Designing a minibinder against a DinB family protein

A surface rich in histidine and tyrosine poses a double problem. The flat rings offer faces for nonpolar packing, but their polar atoms need hydrogen-bond partners once water is displaced. The site studied here, on a DinB family protein from the Bacteroidota/Chlorobiota group, presented such rings alongside aliphatic and charged side chains. All structures and outcomes below were predicted by modelling and remain unverified by experiment.

Target sequence: MLIPKPALHSVPPYYVHYINLIPETDLITAFNNSTANTLALISSIHSTKENHAYSPNKWTIKQVFNHIIDTERILAYRAFRFSRKDATALAPFNENDYATNDNSNTKTLANLITEYTTVRASTHSLYSHITTDMLNFEGNANNLTVTAQSIGWFIIGHNTHHCNVLQERYLV

Starting binder, 83 residues: SEEEELEIELKILLKIATELNKILKKFEKELDEIENNGKPSPSGFSAAELKVLIKIIYEILDVLFEQISKVMEELEKYNDHFQ

The binder used two helices and a C-terminal tail. The helices lay against the target stretch from L8 to Y18, while the tail reached target residues including Y54, W59, H67 and E95. Throughout, mutated residues belong to the binder and the partners they touch belong to the target. Each design was built on the current lead and compared with it, beginning with the starting binder.

The first design was F65→L/E73→Y. In the second helix, F65 had covered target L8, H9, P13 and V16, and E73 had rested against H17. The pair underperformed in silico and was dropped. Leucine reached only P13 and V16, and tyrosine merely grazed H17, so reduced coverage was a likely cause.

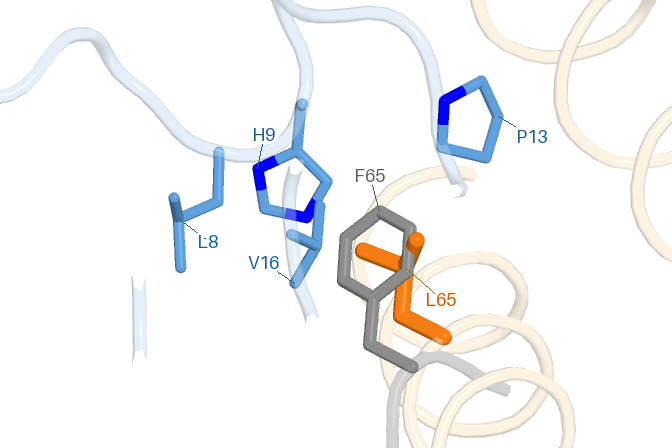
F65→L beside target L8, H9, P13 and V16, with the old side chain gray, the new one orange and target residues blue. These views use one predicted model apiece and draw its polar contacts as dashes; a bond that most other predictions lack is treated as absent in the text.

N21→D/F65→L/Q83→L combined that leucine with mutations at N21, a first-helix residue that skimmed target H9, V11 and P13, and the terminal Q83, which lay against Y14 and Y18. This was expected to reduce affinity sharply. L65 again missed L8 and H9, L83 lost Y18, and D21 made only glancing contact. The salt bridge from binder K25 to target E138 also disappeared, so the damage may have been cumulative.

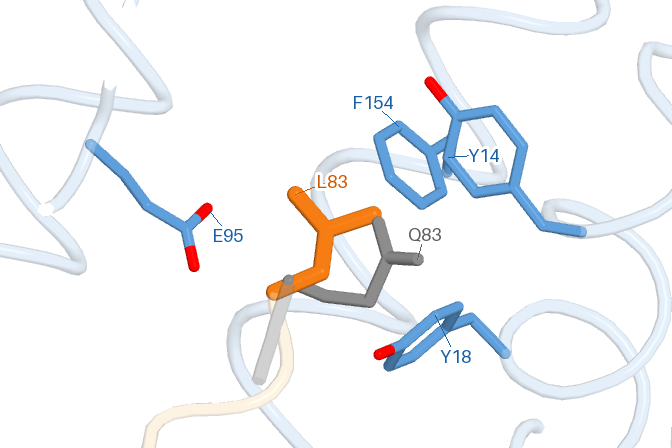
Q83→L with target Y14, Y18, E95 and F154.

In A17→I/I68→V/Q83→D, the first-helix A17 had sat against target P13, I68 had hardly reached that proline, and Q83 had met Y14 and Y18, with backbone hydrogen bonds involving H67 and E95. The design greatly underperformed in silico. The model could not place it reliably, leaving no contacts to interpret. Crowding at P13 or repulsion between aspartate and target E95 were possible causes.

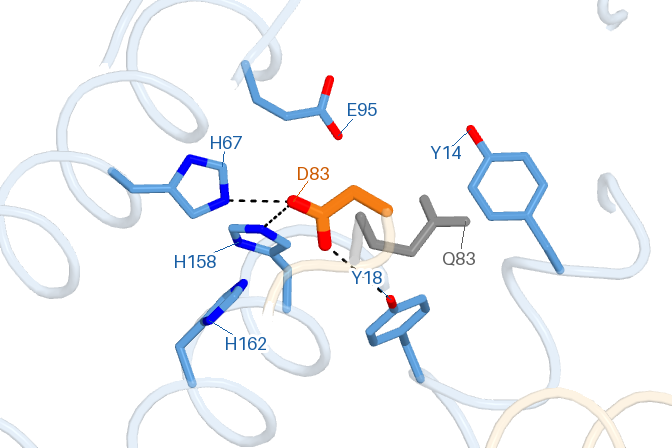
Q83→D with target Y14, Y18, H67, E95, H158 and H162.

M72→I/K77→A/D80→P altered the second helix and tail. M72 had contacted target Y14, H17 and Y18, and K77 had brushed R169. D80 had lain against V165, hydrogen-bonded to Y54 and formed a salt bridge with R169. The combination was expected to enhance affinity and became the current lead. Isoleucine retained the three rings, while proline nestled against Y54, V165 and R169 and gained a backbone hydrogen bond to H161. Proline restricts the backbone and may have helped preorganize the tail, though no single mutation could be credited.

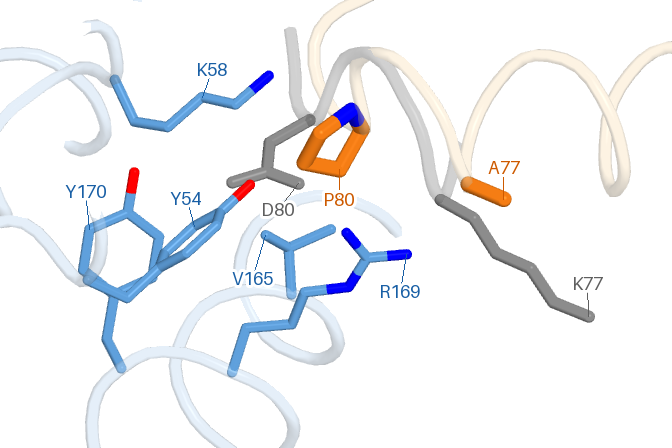
D80→P and K77→A with target Y54, K58, V165, R169 and Y170.

L61→T/F65→V shortened neighbours on one face of the second helix, where L61 had touched target H9 and F65 had spanned L8 to V16. In silico, it fell far below the current lead. Threonine scarcely reached H9, and valine kept only V16. These short, branched side chains probably left much of the patch uncovered.

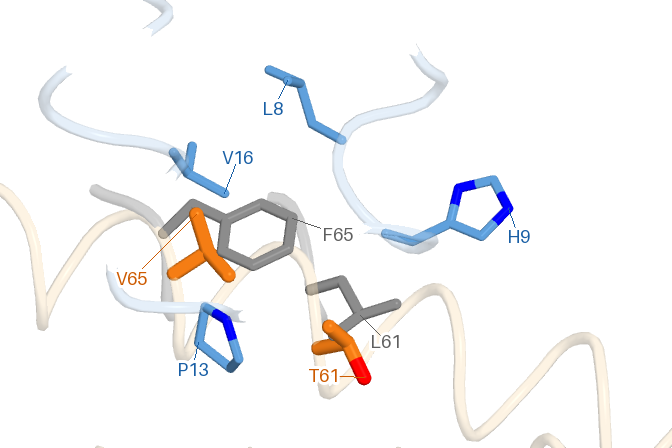
F65→V and L61→T with target L8, H9, P13 and V16.

A17→Q/E76→Y enlarged the alanine facing target P13 and replaced a second-helix glutamate that lay against H161, with a backbone hydrogen bond to R169. A large reduction in affinity was predicted. No dependable binding arrangement emerged, so the cause was uncertain, although this was again a design with a larger residue at position 17.

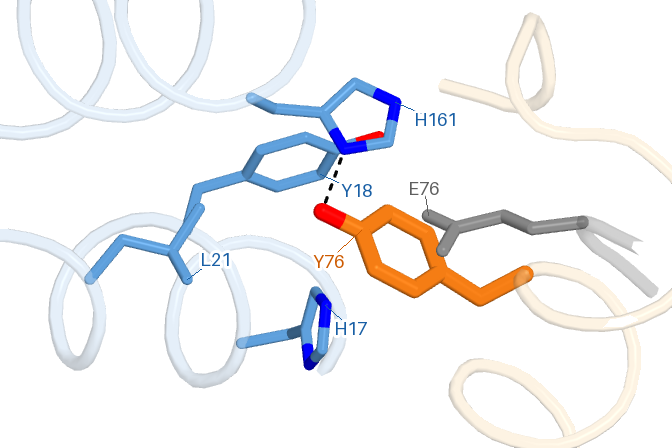
E76→Y with target H17, Y18, L21 and H161.

Next came Y58→V/F65→L/H81→K. Y58 and F65 had shared target H9, while H81 in the tail had fitted against W59 and V64 and hydrogen-bonded to H162 and Y170. The design underperformed the current lead in silico. V58 and L65 largely gave up H9, and lysine touched W59 and N96 without either hydrogen bond. A flexible lysine probably could not reproduce the geometry of the histidine ring.

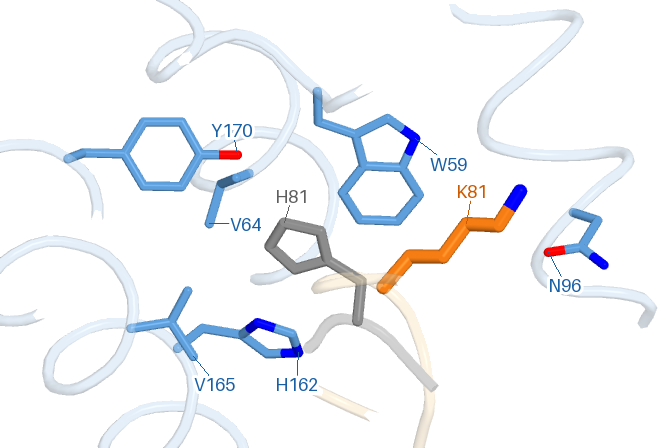
H81→K with target W59, V64, N96, H162, V165 and Y170.

L24→F/S69→T/E76→M changed the first-helix leucine against target H9, a serine hydrogen-bonded to H17, and the glutamate beside H161. Affinity was expected to drop substantially. F24 and M76 kept their predecessors' contacts, but threonine lost the hydrogen bond, and binder I72 lost target Y14 and Y18. The extra methyl group at position 69 may have disturbed the close fit of the helix.

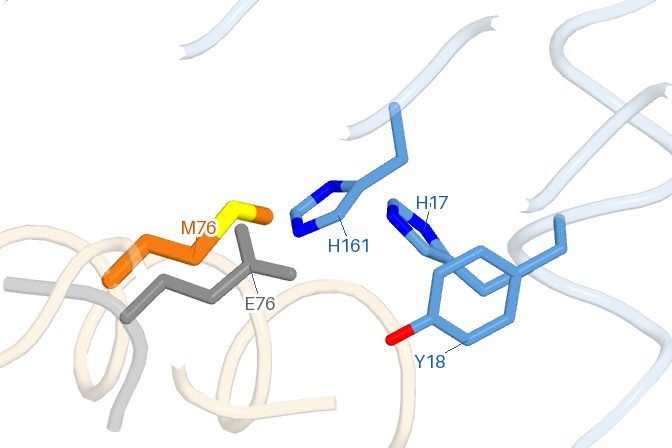
E76→M with target H17, Y18 and H161.

N21→Q/Q83→H exchanged two polar residues. In the current lead, N21 hydrogen-bonded to the backbone of target H9 and V11, and Q83 touched only Y14. This design outperformed it in silico and took its place. Glutamine kept the backbone bonds and added contact with P13. Histidine hydrogen-bonded to Y14, H67, H158 and H162 and lay against E95. Its ring can both donate and accept hydrogen bonds, which plausibly suited this polar pocket, although Q21 may have shared in the gain.

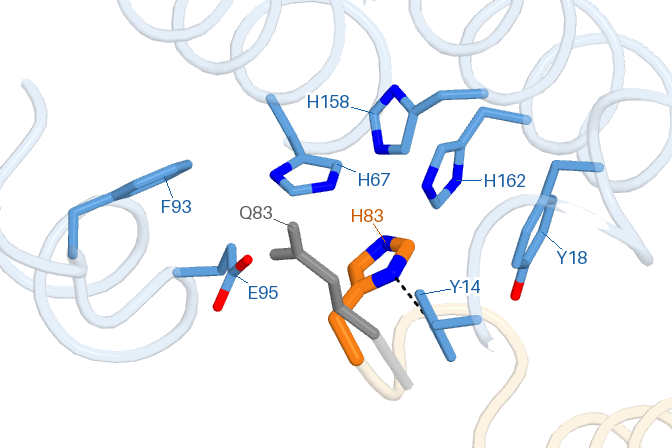
Q83→H with target Y14, Y18, H67, F93, E95, H158 and H162.

F65→W/I72→F/H81→I replaced the phenylalanine over target L8 and H9, the isoleucine among Y14, H17 and Y18, and the histidine bonded to H162 and Y170. It underperformed by a wide margin in silico. F72 kept its partners, but tryptophan, despite its size, lost L8 and H9. I81 made only a backbone hydrogen bond to H161. Shape and polar pairing seemed to matter more than added hydrophobicity.

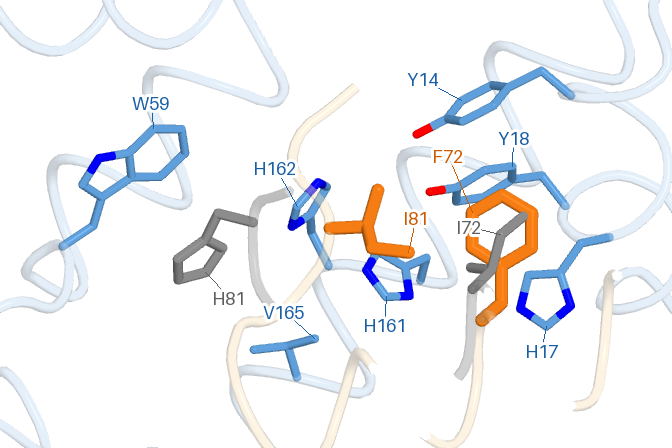
H81→I and I72→F with target Y14, H17, Y18, W59, H161, H162 and V165.

In Q21→M/L24→F/I72→L, Q21 had bonded to the target backbone, L24 now only skimmed H9, and I72 had met Y14, H17 and Y18. The mutations were expected to reduce affinity. Methionine touched H9, S10, V11 and P13 but lost the hydrogen bonds, F24 leaned on H9, and L72 lost Y18. The added nonpolar contact apparently did not repay those losses.

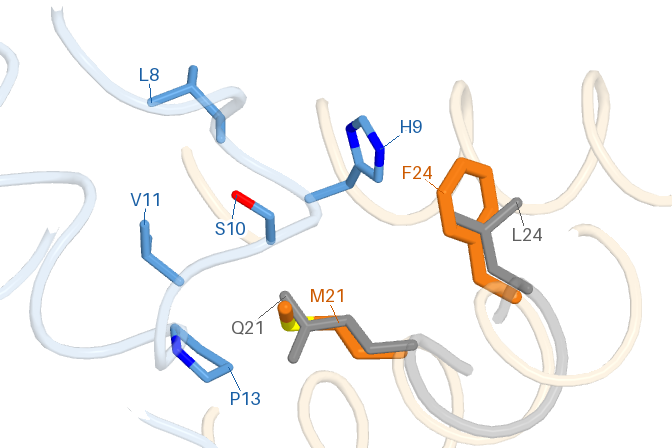
Q21→M and L24→F with target L8, H9, S10, V11 and P13.

K25→R/Y58→K concerned the first-helix salt bridge to target E138 and the tyrosine against H9. Predicted affinity was essentially unchanged, and the current lead stayed. Arginine preserved the salt bridge, and the new lysine still lay against H9, adding a backbone hydrogen bond. Each replacement could apparently do its predecessor's job.

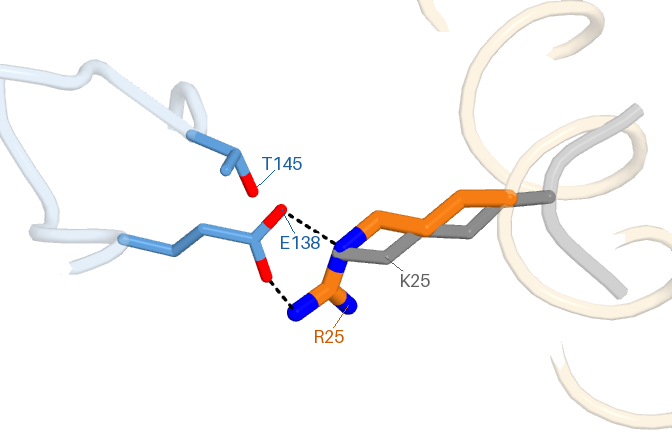
K25→R with target E138 and T145.

A17→Y/I72→S/H83→V changed the alanine against target P13, the isoleucine against Y14, H17 and Y18, and the terminal histidine in its polar pocket. In silico, the design underperformed severely. The model found no trustworthy placement for it. Crowding at position 17, lost packing at 72 and lost hydrogen bonds at 83 were all plausible and could not be separated.

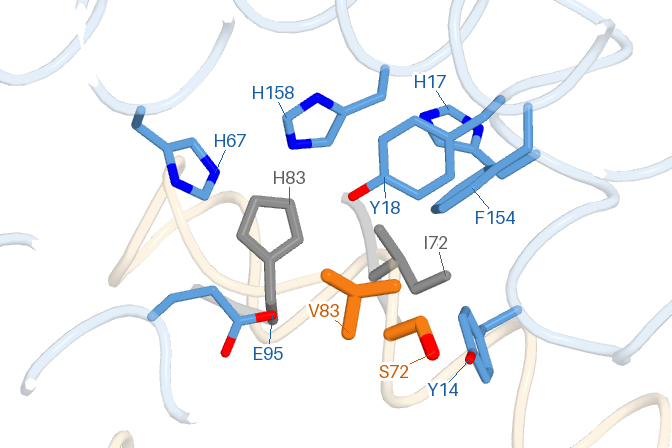
H83→V and I72→S with target Y14, H17, Y18, H67, E95, F154 and H158.

A77→D/N79→S acted where the second helix meets the tail. A77 had a backbone hydrogen bond to target R169, and N79 only brushed target K58. The design performed about as well as the current lead in silico and was not adopted. Aspartate formed a salt bridge with R169, and serine remained peripheral. However, the binder shifted, and its P80 lost target H161 and V165, which may have cancelled the benefit of the charge pair.

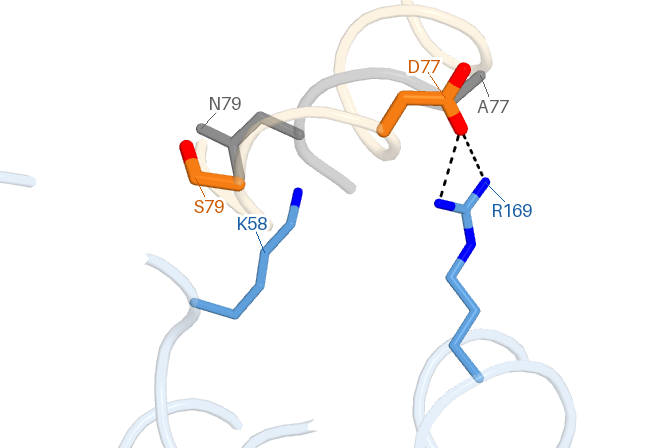
A77→D and N79→S with target K58 and R169.

K25→Q/Y58→M/E76→F replaced the lysine paired with target E138, the tyrosine against H9, and the glutamate that now hydrogen-bonded to Y18. A reduction in affinity was predicted. Methionine kept H9, but glutamine found no stable partner, and phenylalanine lay against Y18 and H161 without the bond to Y18. The lost salt bridge may have contributed, as may the separation of binder I72 from target Y18.

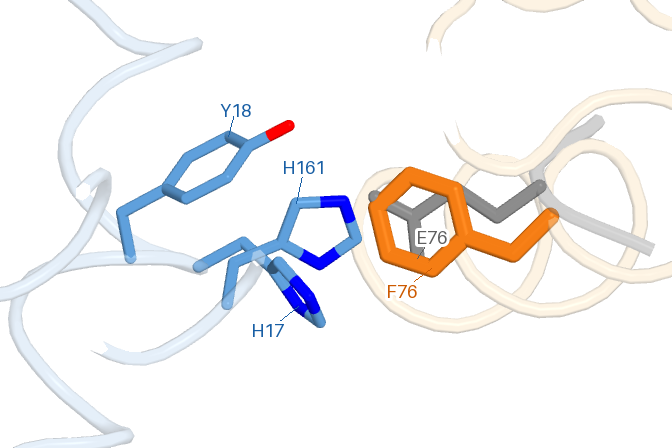
E76→F with target H17, Y18 and H161.

L14→F/F65→A added a ring in the first helix, where L14 touched target P13 and Y14, and removed the ring covering L8, H9, P13 and V16. It greatly underperformed in silico. F14 kept the same partners, whereas alanine retained only a faint contact with V16. The vacated patch was the likelier cause.

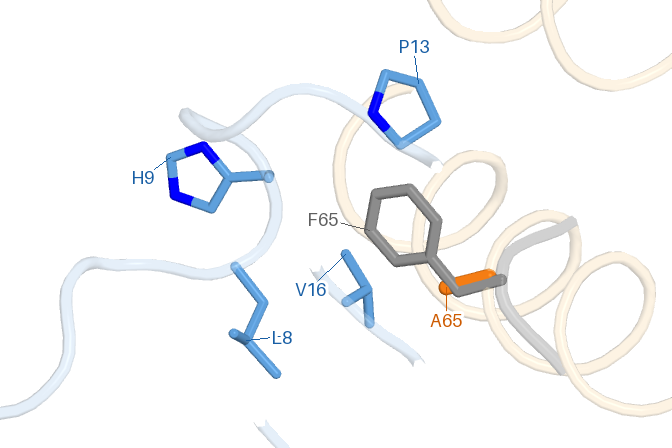
F65→A with target L8, H9, P13 and V16.

Y58→L/E76→N shortened the tyrosine against target H9 and the glutamate contacting Y18, H161 and R169. Little change in affinity was expected, so the current lead was retained. Leucine still reached H9, while asparagine kept only the backbone hydrogen bond to R169. The glutamate's side-chain contacts therefore appeared dispensable in this setting.

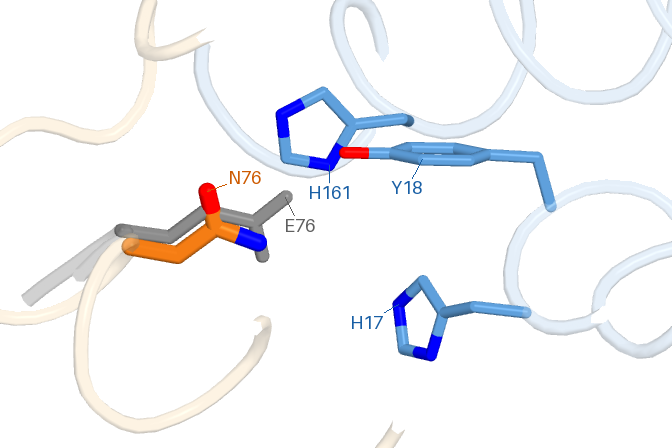
E76→N with target H17, Y18 and H161.

I72→M/P80→D restored two starting residues. I72 had contacted target Y14, H17 and Y18, and P80 had lain against Y54, V165 and R169. The reversion underperformed in silico. Methionine missed Y18, and aspartate hydrogen-bonded to Y54 and Y170 but lost R169 and the backbone bond to H161. Binder H81 also lost its bond to target H162. Since A77 remained, the result supported a contribution from I72, P80 or both.

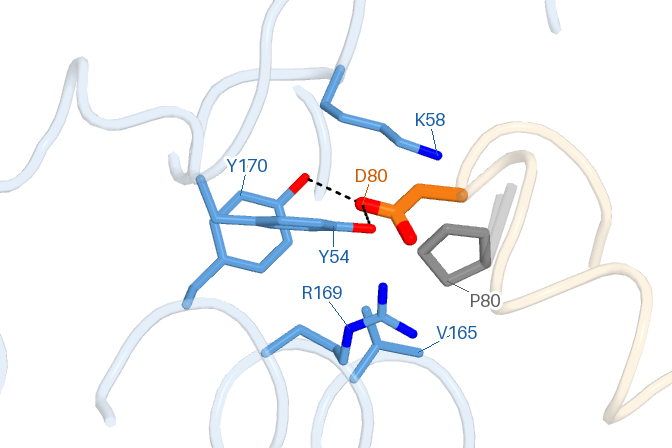
P80→D with target Y54, K58, V165, R169 and Y170.

The best design overall thus carried N21→Q/M72→I/K77→A/D80→P/Q83→H. It far outperformed the starting binder in silico, and its interface was predicted with confidence.

Final sequence: SEEEELEIELKILLKIATELQKILKKFEKELDEIENNGKPSPSGFSAAELKVLIKIIYEILDVLFEQISKVIEELEAYNPHFH

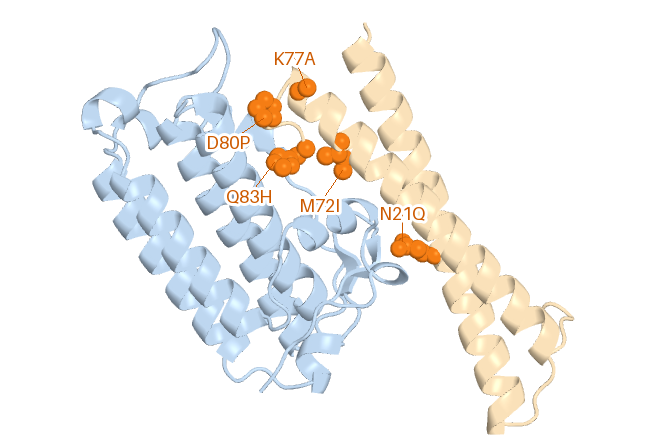
The whole final complex, with the target pale blue, the binder pale orange and side chains that differ from the start as orange spheres.

Because mutations were always tested in combination, the lessons for individual positions are inferences. Along the helices, the predictions favor phenylalanine at binder position 65, since every replacement lost target L8 and H9 and appeared in a design that underperformed. They favor alanine at 17 against target P13, as no design with a larger residue there could be placed reliably. They also favor glutamine at 21 for the target backbone, a positive charge at 25 for target E138, serine at 69 for target H17, and isoleucine at 72 against the target's rings.

In the tail, the predictions favor proline at 80 and histidines at 81 and 83, whose rings combine packing with hydrogen bonds to the target's histidines and tyrosines. Binder positions 58, 77 and 79 appeared more tolerant, and 76 accepted asparagine. The changes to avoid, on this modelled evidence, are crowding target P13, uncovering the patch beneath binder F65, and trading well-placed polar side chains for nonpolar bulk.